# An antibody Fv against a bacterial single-stranded DNA-binding protein

The surface this antibody covers centres on a short helix of the target, a bacterial single-stranded DNA-binding protein, and extends over neighbouring strands, loops and the C-terminal tail. Every structure and binding outcome here is computed, and none is measured.

Target sequence: MLKITAIGNLTNDVELKMNEATGKPYAILRIASDRRYKDKDGNRLTDFISIKVRGPLAERCAAFAWKGCKLAASGDFETITFADEPERQPGFLIKATEVEFLSPRRAEDAASSMPAEGVDELAA

Starting Fv: VH: QITLKESGPTLVKPTQTLTLTCTFSGFSLNKKGIIVSWIRQPPGKALEWLASIYSEDSEENNPSLKSRLTVTKDTSKNQVVLTMTNMDPVDTATYYCARMVLRPRLGFYLDVWGQGTLVTVSS VL: DIQMTQSPSSLSTSVGDRVTITCRASQGDGIPLAWYQQKPGKAPKLLIYATSRLQSGVASRFSGSGSGTDFTFTISSLQPEDVATYFCQQSASLPWTFGQGTKLEIK

In silico complex, binder last:
Amino acid sequence: MLKITAIGNLTNDVELKMNEATGKPYAILRIASDRRYKDKDGNRLTDFISIKVRGPLAERCAAFAWKGCKLAASGDFETITFADEPERQPGFLIKATEVEFLSPRRAEDAASSMPAEGVDELAA
Amino acid sequence: QITLKESGPTLVKPTQTLTLTCTFSGFSLNKKGIIVSWIRQPPGKALEWLASIYSEDSEENNPSLKSRLTVTKDTSKNQVVLTMTNMDPVDTATYYCARMVLRPRLGFYLDVWGQGTLVTVSS
Amino acid sequence: DIQMTQSPSSLSTSVGDRVTITCRASQGDGIPLAWYQQKPGKAPKLLIYATSRLQSGVASRFSGSGSGTDFTFTISSLQPEDVATYFCQQSASLPWTFGQGTKLEIK
């Protein structure tokens, strides 16, 4: 059992997707997390981690997160192997059970990165 | 046109179980970002969110009532069913079902409401 | 939990007047709010979402704004058909919570 918590800034807006076989929503988030230290040349050191969210949690991420917002995700650490490249180093992700939105949630800040009109099409 | 309508008993005795059905048309609960929610309004008091059900049959319940609430759906009938156990006179309220839509980055909003049904709990 | 405190609880004013109703959130900073209108004997109707965005089909005399924990709903020129109870709802976090409502009447 591997538990992990990661805190960082969302690199892209959330794209809510549907699993074709089950009809269940999901999303893959990617966050940038800076290390506490810089390299020898004074450059920022940044880690990137992918986070899978499913079901109501995925819908909440789509509703409450935006590119650049800070969030914390907690869940299971899972490795990913590549069947067509078995010698490739494993990838990894967080299979999140919890997400906390750490940026103040302001409708005007979120809306500046997206056209307002696409929302009503979800009802059709 | 999108519509929702609540149906069920209007009078329930204390300790009985309330079952309310929301019948809706003009949308499908099988689409991402479409949720059906139950809200009640006791006479002269604020609206209270009770529960929501999502396209994948996951439900979220108000923590203050979660042990008493069950929400199920029948997508073939366009129906959502609320079951609330151990009714008490304080549960007397108008009960609404409403469609809640996801607006990306902007939140969830109750954009179409049913007309509501008054449920009275008394001896 | 985020609690919404709405004021005034009732308001009586004249046709053509500017109406202002406020909601205060117990926490947050400029959180997204919705405003609903409920006419006597009728279902609630969404007027404003995301604090200041007008729902489709809603008259332009209705508006919303907010800063910090303080939010304002405005009717620029009251019409006879605006007799209703108005209430806010925070759309920031579960559980969804509502203001207690403001009953608006015409003198």

Residues are numbered sequentially along each chain, without an antibody numbering scheme. Each trial adds mutations to the template, meaning the best design so far.

## CDR-H3 and its neighbours

Were the binder to carry heavy-chain p.Gly107Arg/light-chain p.Ile31Leu, how would it fare against the template? Likely worse, so the template stays. In CDR-H3, heavy-chain Gly107 makes a backbone hydrogen bond with target Ala63, while light-chain Ile31 has no lasting contact. The variant cannot be placed reliably on the target. An arginine may not fit so close to the helix, though neither mutation is tested alone.

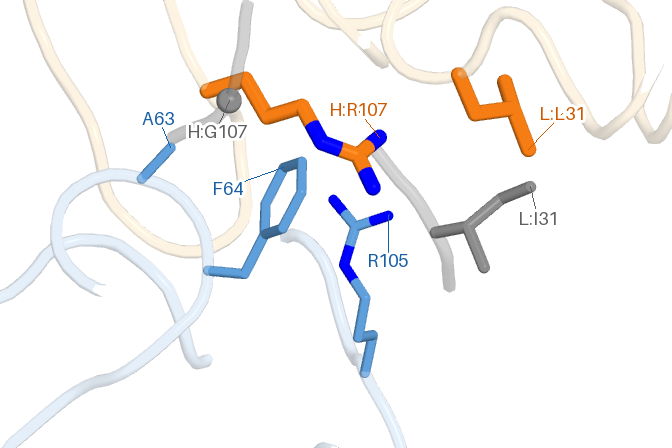
Heavy-chain p.Gly107Arg/light-chain p.Ile31Leu, with old side chains gray, new ones orange, and target Ala63, Phe64 and Arg105 blue. These views use one predicted model apiece and draw its polar contacts as dashes; the text counts only contacts that most of the models share.

Does predicted binding go up, go down or stay flat with heavy-chain p.Arg105Gly? Down. This CDR-H3 arginine forms a salt bridge with target Asp13 and lies against Trp66, Ser113 and Met114, while its backbone pairs with target Ala62 and Ala63. With glycine, no dependable binding mode emerges, suggesting that the side chain helps anchor the loop.

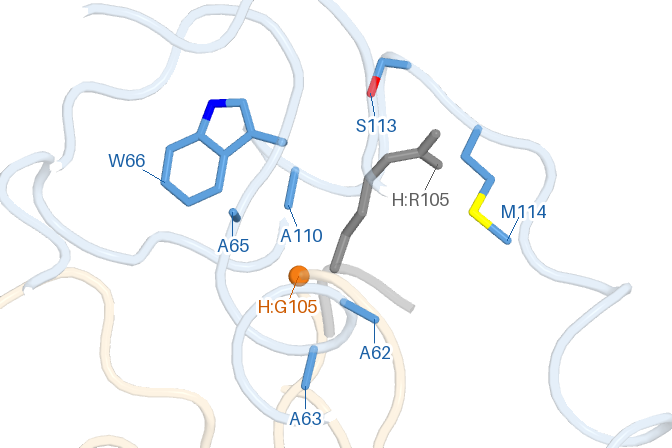
Heavy-chain p.Arg105Gly, overlaid on the template's pose near target Ala62, Ala63, Trp66 and Met114.

True or false: heavy-chain p.Glu56Arg/p.Arg105Leu binds less tightly than the template? True, by prediction. The pair replaces both the arginine that meets target Asp13 and a CDR-H2 glutamate resting on target Lys24. The new Arg56 might repel that lysine, but the modelled complex is too uncertain to divide the blame.

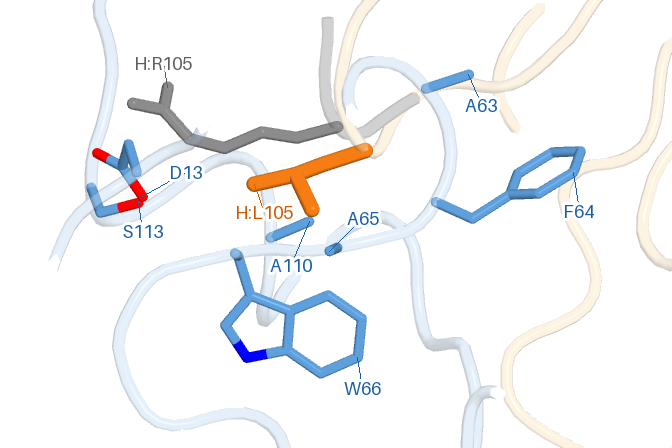
Heavy-chain p.Arg105Leu, overlaid on the template's pose near target Asp13, Ala63 and Trp66.

## CDR-H1, CDR-H2 and the surrounding loops

How would heavy-chain p.Glu56Tyr/light-chain p.Pro32Asp compare with the template? Likely on par, and neither is kept. The tyrosine spreads from target Lys24 across Pro25, Gly55 and Pro56 and hydrogen-bonds to Glu59. In CDR-L1, the aspartate turns packing against target Arg105 into a salt bridge. Meanwhile, heavy-chain Lys32 stops packing against target Leu16 and Met18, so gains and losses may cancel.

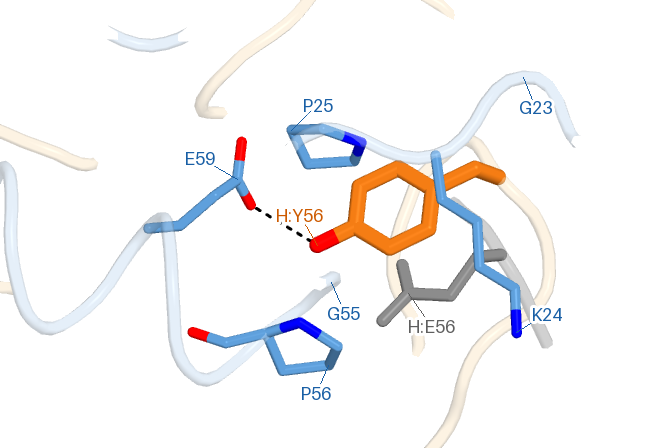
Heavy-chain p.Glu56Tyr beside target Lys24, Pro25, Pro56 and Glu59.

Up, down or flat: what does heavy-chain p.Lys32Ile do to predicted binding? Up, and the variant becomes the template. The CDR-H1 lysine touches target Leu16 and Met18 and hydrogen-bonds to the Leu16 backbone. Isoleucine gives up that bond, keeps the packing and also reaches target Pro25 and Glu59. This largely nonpolar patch seems to prefer a hydrocarbon side chain to a charged one.

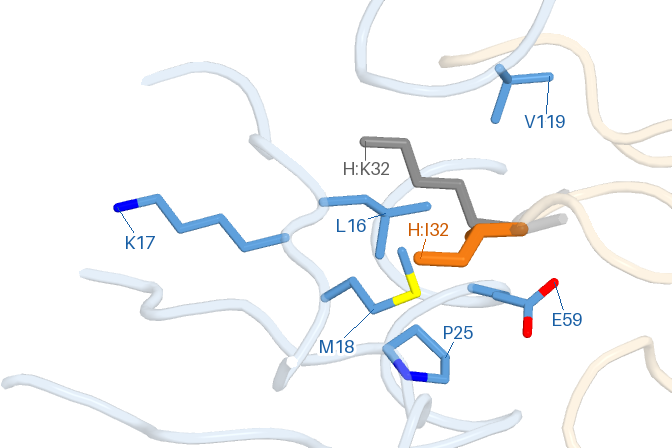
Heavy-chain p.Lys32Ile beside target Leu16, Met18, Pro25 and Glu59.

True or false: heavy-chain p.Ser58Tyr/p.Gly107Ile/light-chain p.Arg53Trp weakens binding? True, and the predicted loss is large. In the template, heavy-chain Ser58 meets target Pro56, heavy-chain Gly107 bonds to target Ala63, and light-chain Arg53 reaches target Ala110 and Ala111. All are replaced by bulky residues, and no convincing complex results. Crowding at the glycine is again plausible but unproven.

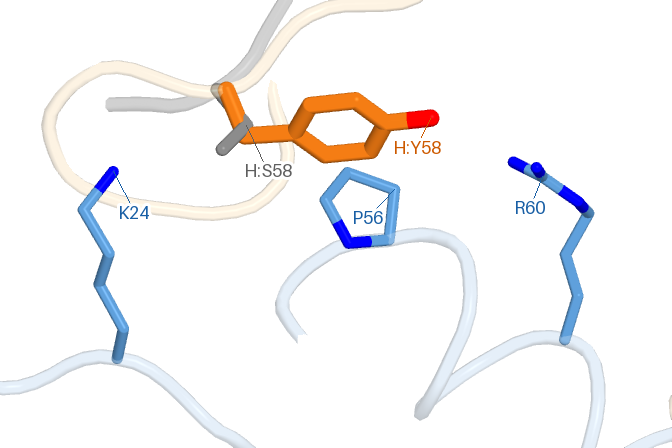
Heavy-chain p.Ser58Tyr, overlaid on the template's pose near target Lys24, Pro56 and Arg60.

Were the binder to carry heavy-chain p.Ile32Pro/p.Pro104Arg/light-chain p.Ala92Phe, how would it fare? Likely better, and all three mutations enter the template. Heavy-chain Pro32 keeps only target Met18 and Pro25 from the isoleucine's patch. Heavy-chain Arg104, replacing a loosely engaged proline, bonds to the backbone of target Val14 and leans on Met114.

In CDR-L3, where alanine only grazes target Phe64, light-chain Phe92 settles against target Phe64 and Phe101 and bonds through its backbone to Arg60. This aromatic cluster could outweigh losses elsewhere, including the salt bridge from heavy-chain Glu60 to target Arg60, but the trial isolates no single mutation.

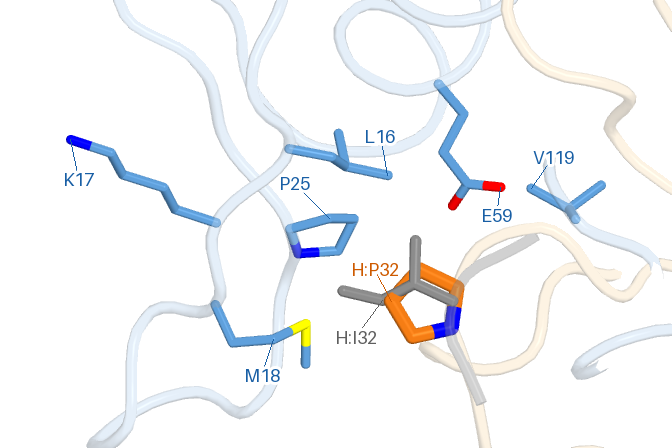
Heavy-chain p.Ile32Pro beside target Leu16, Met18, Pro25 and Glu59.

Is predicted binding up, down or flat with heavy-chain p.Arg104Pro? Flat, so the template retains arginine. Restoring proline removes the contacts with target Val14 and Met114, leaving only a faint touch on Ala62 and Ala63. The preceding gain therefore probably comes from heavy-chain Pro32, light-chain Phe92 or both.

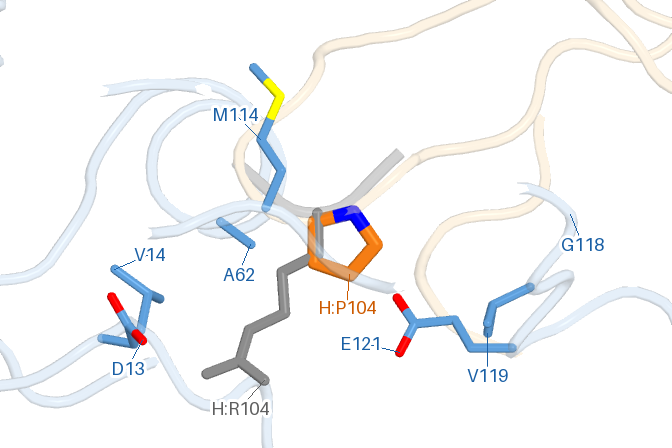
Heavy-chain p.Arg104Pro beside target Val14, Ala62 and Met114.

True or false: heavy-chain p.Glu56Asp/light-chain p.Trp96Tyr binds less tightly than the template? False; it is predicted to bind more tightly and becomes the template. Heavy-chain Glu56 rests on target Lys24 and Pro25 but sits near the like charge of target Glu59. The shorter aspartate keeps the packing, avoids that close approach and adds a hydrogen bond from its backbone to Lys24. Reduced repulsion may help, although light-chain Tyr96, which brushes target Arg60 where tryptophan has no stable contact, could also contribute.

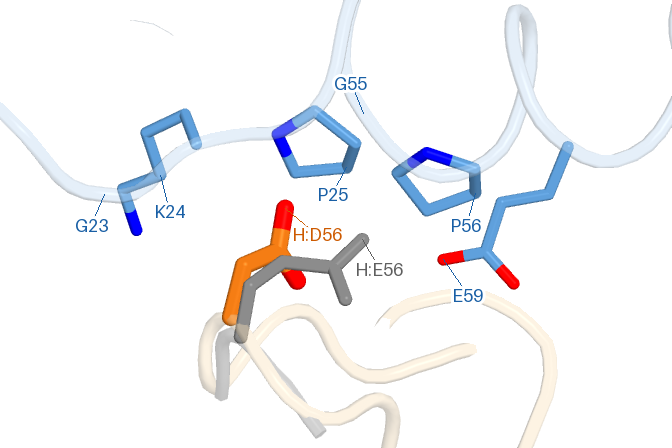
Heavy-chain p.Glu56Asp beside target Lys24, Pro25 and Glu59.

## Both ends of the target helix

How would heavy-chain p.Ile34Val/p.Arg105Gly/light-chain p.Asp29Phe fare against the template? Likely worse. Glycine preserves the backbone bonds but loses target Asp13 and Trp66. Light-chain Phe29 loses the aspartate's backbone bond with target Arg105 and scarcely reaches target Pro104. The binder shifts, and new contacts, including one from the previously idle heavy-chain position 34 to target Val119, apparently fail to compensate.

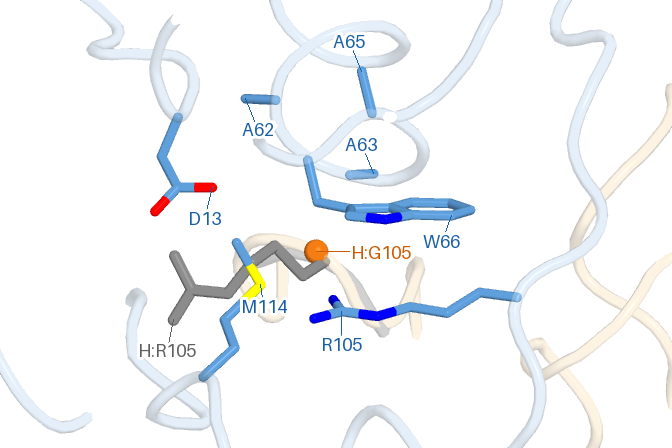
Heavy-chain p.Arg105Gly beside target Asp13, Ala62, Ala63 and Trp66.

Up, down or flat: where does heavy-chain p.Tyr54Asn/p.Leu106Tyr take predicted binding? Down. In CDR-H2, Tyr54 covers target Pro56 and Glu59; asparagine gains a hydrogen bond to Glu59 but leaves Pro56. In CDR-H3, Tyr106 keeps leucine's backbone bond with target Ala63 and adds contact with Ala116. Heavy-chain Asp56 also loses its bond to target Lys24. Lifting an aromatic ring off a proline is a plausible cost, though either mutation could be responsible.

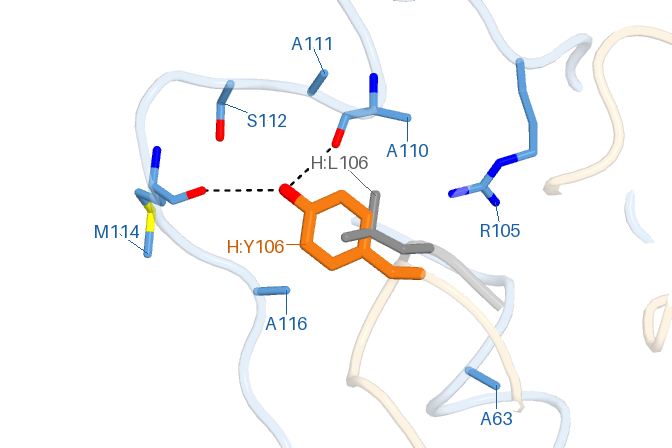
Heavy-chain p.Leu106Tyr beside target Ala63, Arg105, Met114 and Ala116.

True or false: heavy-chain p.Asp56Ile loosens binding? True, as modelled. Isoleucine still lies against target Lys24 and Pro25, but the backbone hydrogen bond to Lys24 disappears. So does a negative charge near that lysine, which suggests that packing alone does not replace what aspartate offers here.

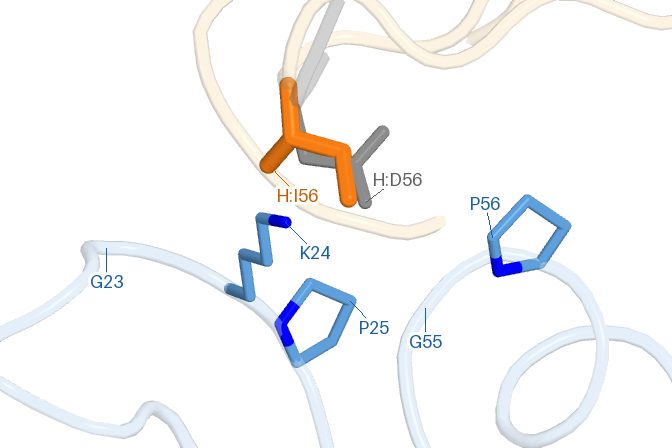
Heavy-chain p.Asp56Ile beside target Lys24, Pro25 and Pro56.

## CDR-H3 along the helix face

Were the binder to carry heavy-chain p.Phe108Val, how would it compare? Likely worse than the template. The phenylalanine ring spans target Glu59, Arg60, Ala63 and Phe64, whereas valine hardly reaches Phe64. Heavy-chain Arg105 also loses its hold on target Ala62 and Trp66, so a side chain this short may unsettle the rest of the loop.

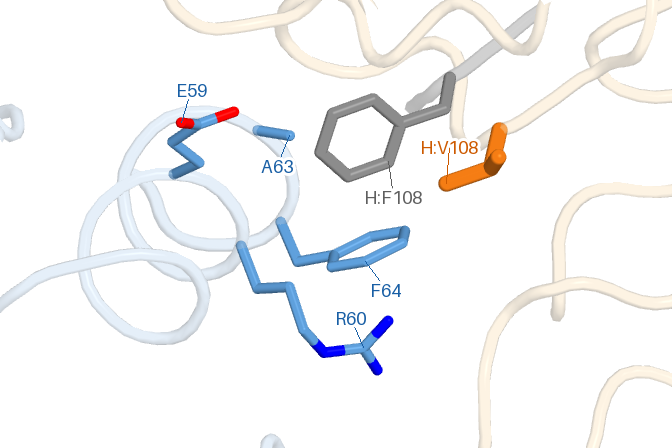
Heavy-chain p.Phe108Val beside target Glu59, Arg60, Ala63 and Phe64.

Does heavy-chain p.Phe108Leu send predicted binding up or down, or leave it flat? Flat, and phenylalanine stays. Leucine gives up target Glu59 and Arg60 but still sits against Ala63 and Phe64. Taken with valine, this implies that hydrophobic reach to those two residues matters more than aromaticity.

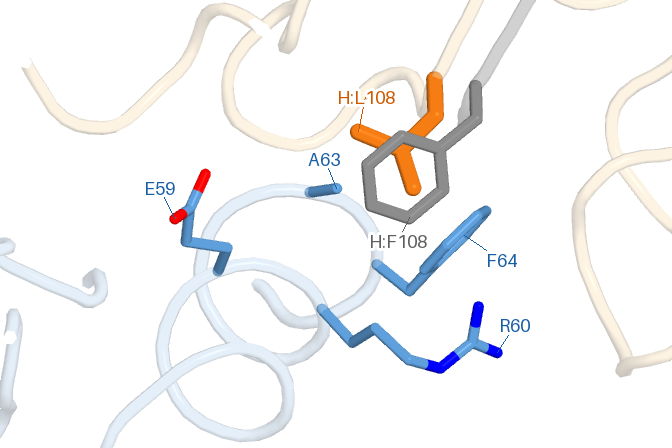
Heavy-chain p.Phe108Leu beside target Glu59, Arg60, Ala63 and Phe64.

True or false: heavy-chain p.Arg105Gly on its own weakens the current template's binding? True, it is expected to bind less tightly. The backbone bonds to target Ala62, Ala63 and Arg105 survive, while the salt bridge to Asp13 and the packing against Trp66 vanish. The backbone alone appears insufficient, and glycine's flexibility may add to the cost.

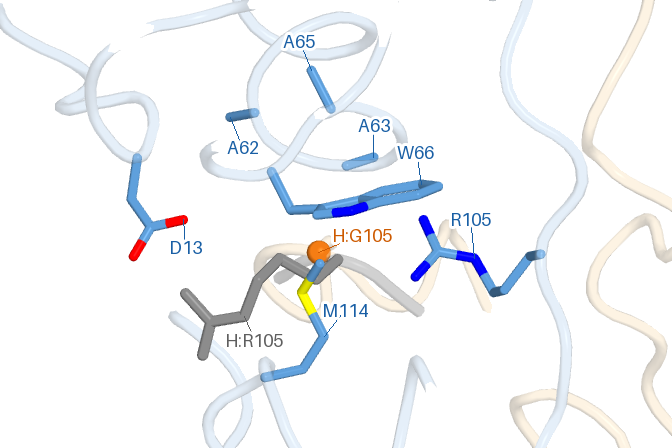
Heavy-chain p.Arg105Gly among target Asp13, Ala62, Ala63, Trp66 and Arg105.

How would the binder fare with heavy-chain p.Gly33Tyr/p.Phe108Asp/light-chain p.Ser93Glu? Likely far worse than the template. Beforehand, the heavy-chain Gly33 backbone bonds to target Glu59, heavy-chain Phe108 covers the helix face, and light-chain Ser93 skims target Arg60. The variant has no trustworthy placement, so its contacts cannot explain the result. A buried charge replacing the phenylalanine and a bulky ring replacing the glycine are both reasonable suspects.

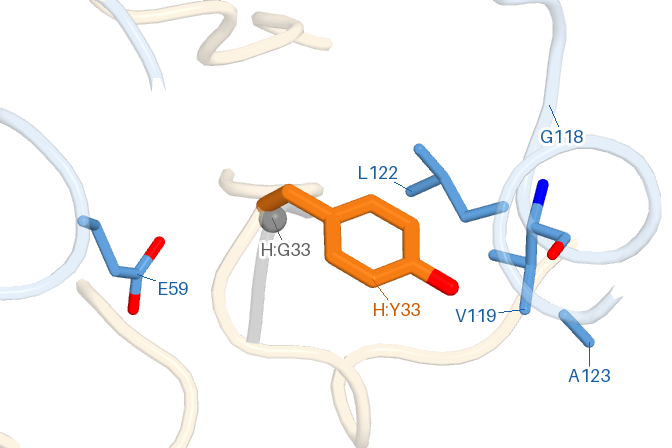
Heavy-chain p.Gly33Tyr, overlaid on the template's pose near target Glu59, Val119 and Leu122.

Up, down or flat: how does heavy-chain p.Arg105Met affect predicted binding? Flat, so arginine remains. Methionine loses the salt bridge to target Asp13 and the backbone bond with Ala63, yet still lies against Trp66 and bonds with Ala62. Since glycine fares worse, a long side chain reaching Trp66 seems more important than charge. Heavy-chain Asp56 also loses its bond to target Lys24, so that bond alone may not explain the earlier declines.

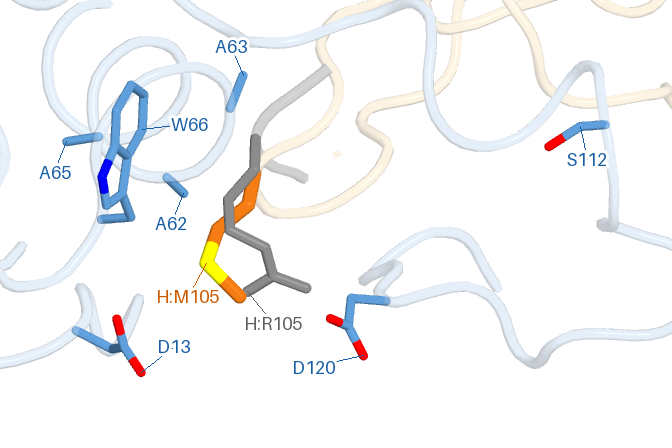
Heavy-chain p.Arg105Met beside target Asp13, Ala62, Ala63 and Trp66.

## The whole interface

The best design carries heavy-chain p.Lys32Pro/p.Glu56Asp/p.Pro104Arg and light-chain p.Ala92Phe/p.Trp96Tyr. It is predicted to bind far better than the starting Fv, and its interface is modelled with confidence.

Its sequence: VH: QITLKESGPTLVKPTQTLTLTCTFSGFSLNKPGIIVSWIRQPPGKALEWLASIYSDDSEENNPSLKSRLTVTKDTSKNQVVLTMTNMDPVDTATYYCARMVLRRRLGFYLDVWGQGTLVTVSS VL: DIQMTQSPSSLSTSVGDRVTITCRASQGDGIPLAWYQQKPGKAPKLLIYATSRLQSGVASRFSGSGSGTDFTFTISSLQPEDVATYFCQQSFSLPYTFGQGTKLEIK

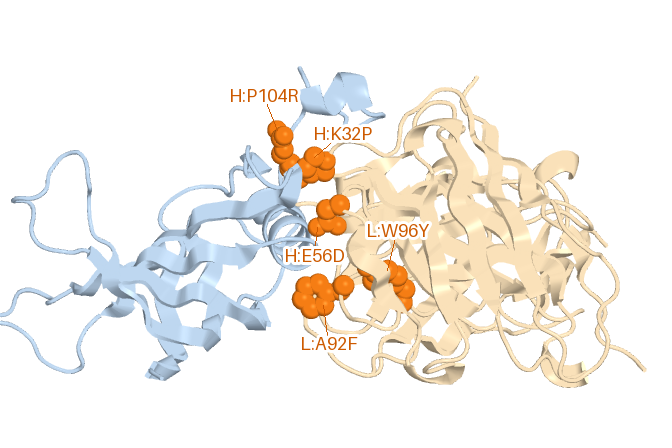
The whole final complex, with the target pale blue, the binder pale orange and side chains that differ from the start as orange spheres.

What does this target want from a binder? The predictions favor a CDR-H3 whose backbone, at heavy-chain positions 105 to 107, hydrogen-bonds to target Ala62 and Ala63. Heavy-chain 105 does best with a long side chain reaching target Trp66, either arginine or methionine; leucine appears only in a pair that fares worse. Heavy-chain 108 calls for phenylalanine or leucine against target Ala63 and Phe64.

Around that core, they favor a nonpolar residue at heavy-chain 32 against target Met18 and Pro25, and aspartate at heavy-chain 56 beside target Lys24. Evidence from combined mutations also supports aromatic rings at heavy-chain 54, over target Pro56, and at light-chain 92, against target Phe64 and Phe101.

In the heavy chain, the predictions argue against glycine at 105, valine at 108 and isoleucine at 56. With less certainty, because these mutations never appear alone, they also discourage a negative charge at 108 and bulky replacements for Gly33 and Gly107, where the binder's backbone meets the target directly.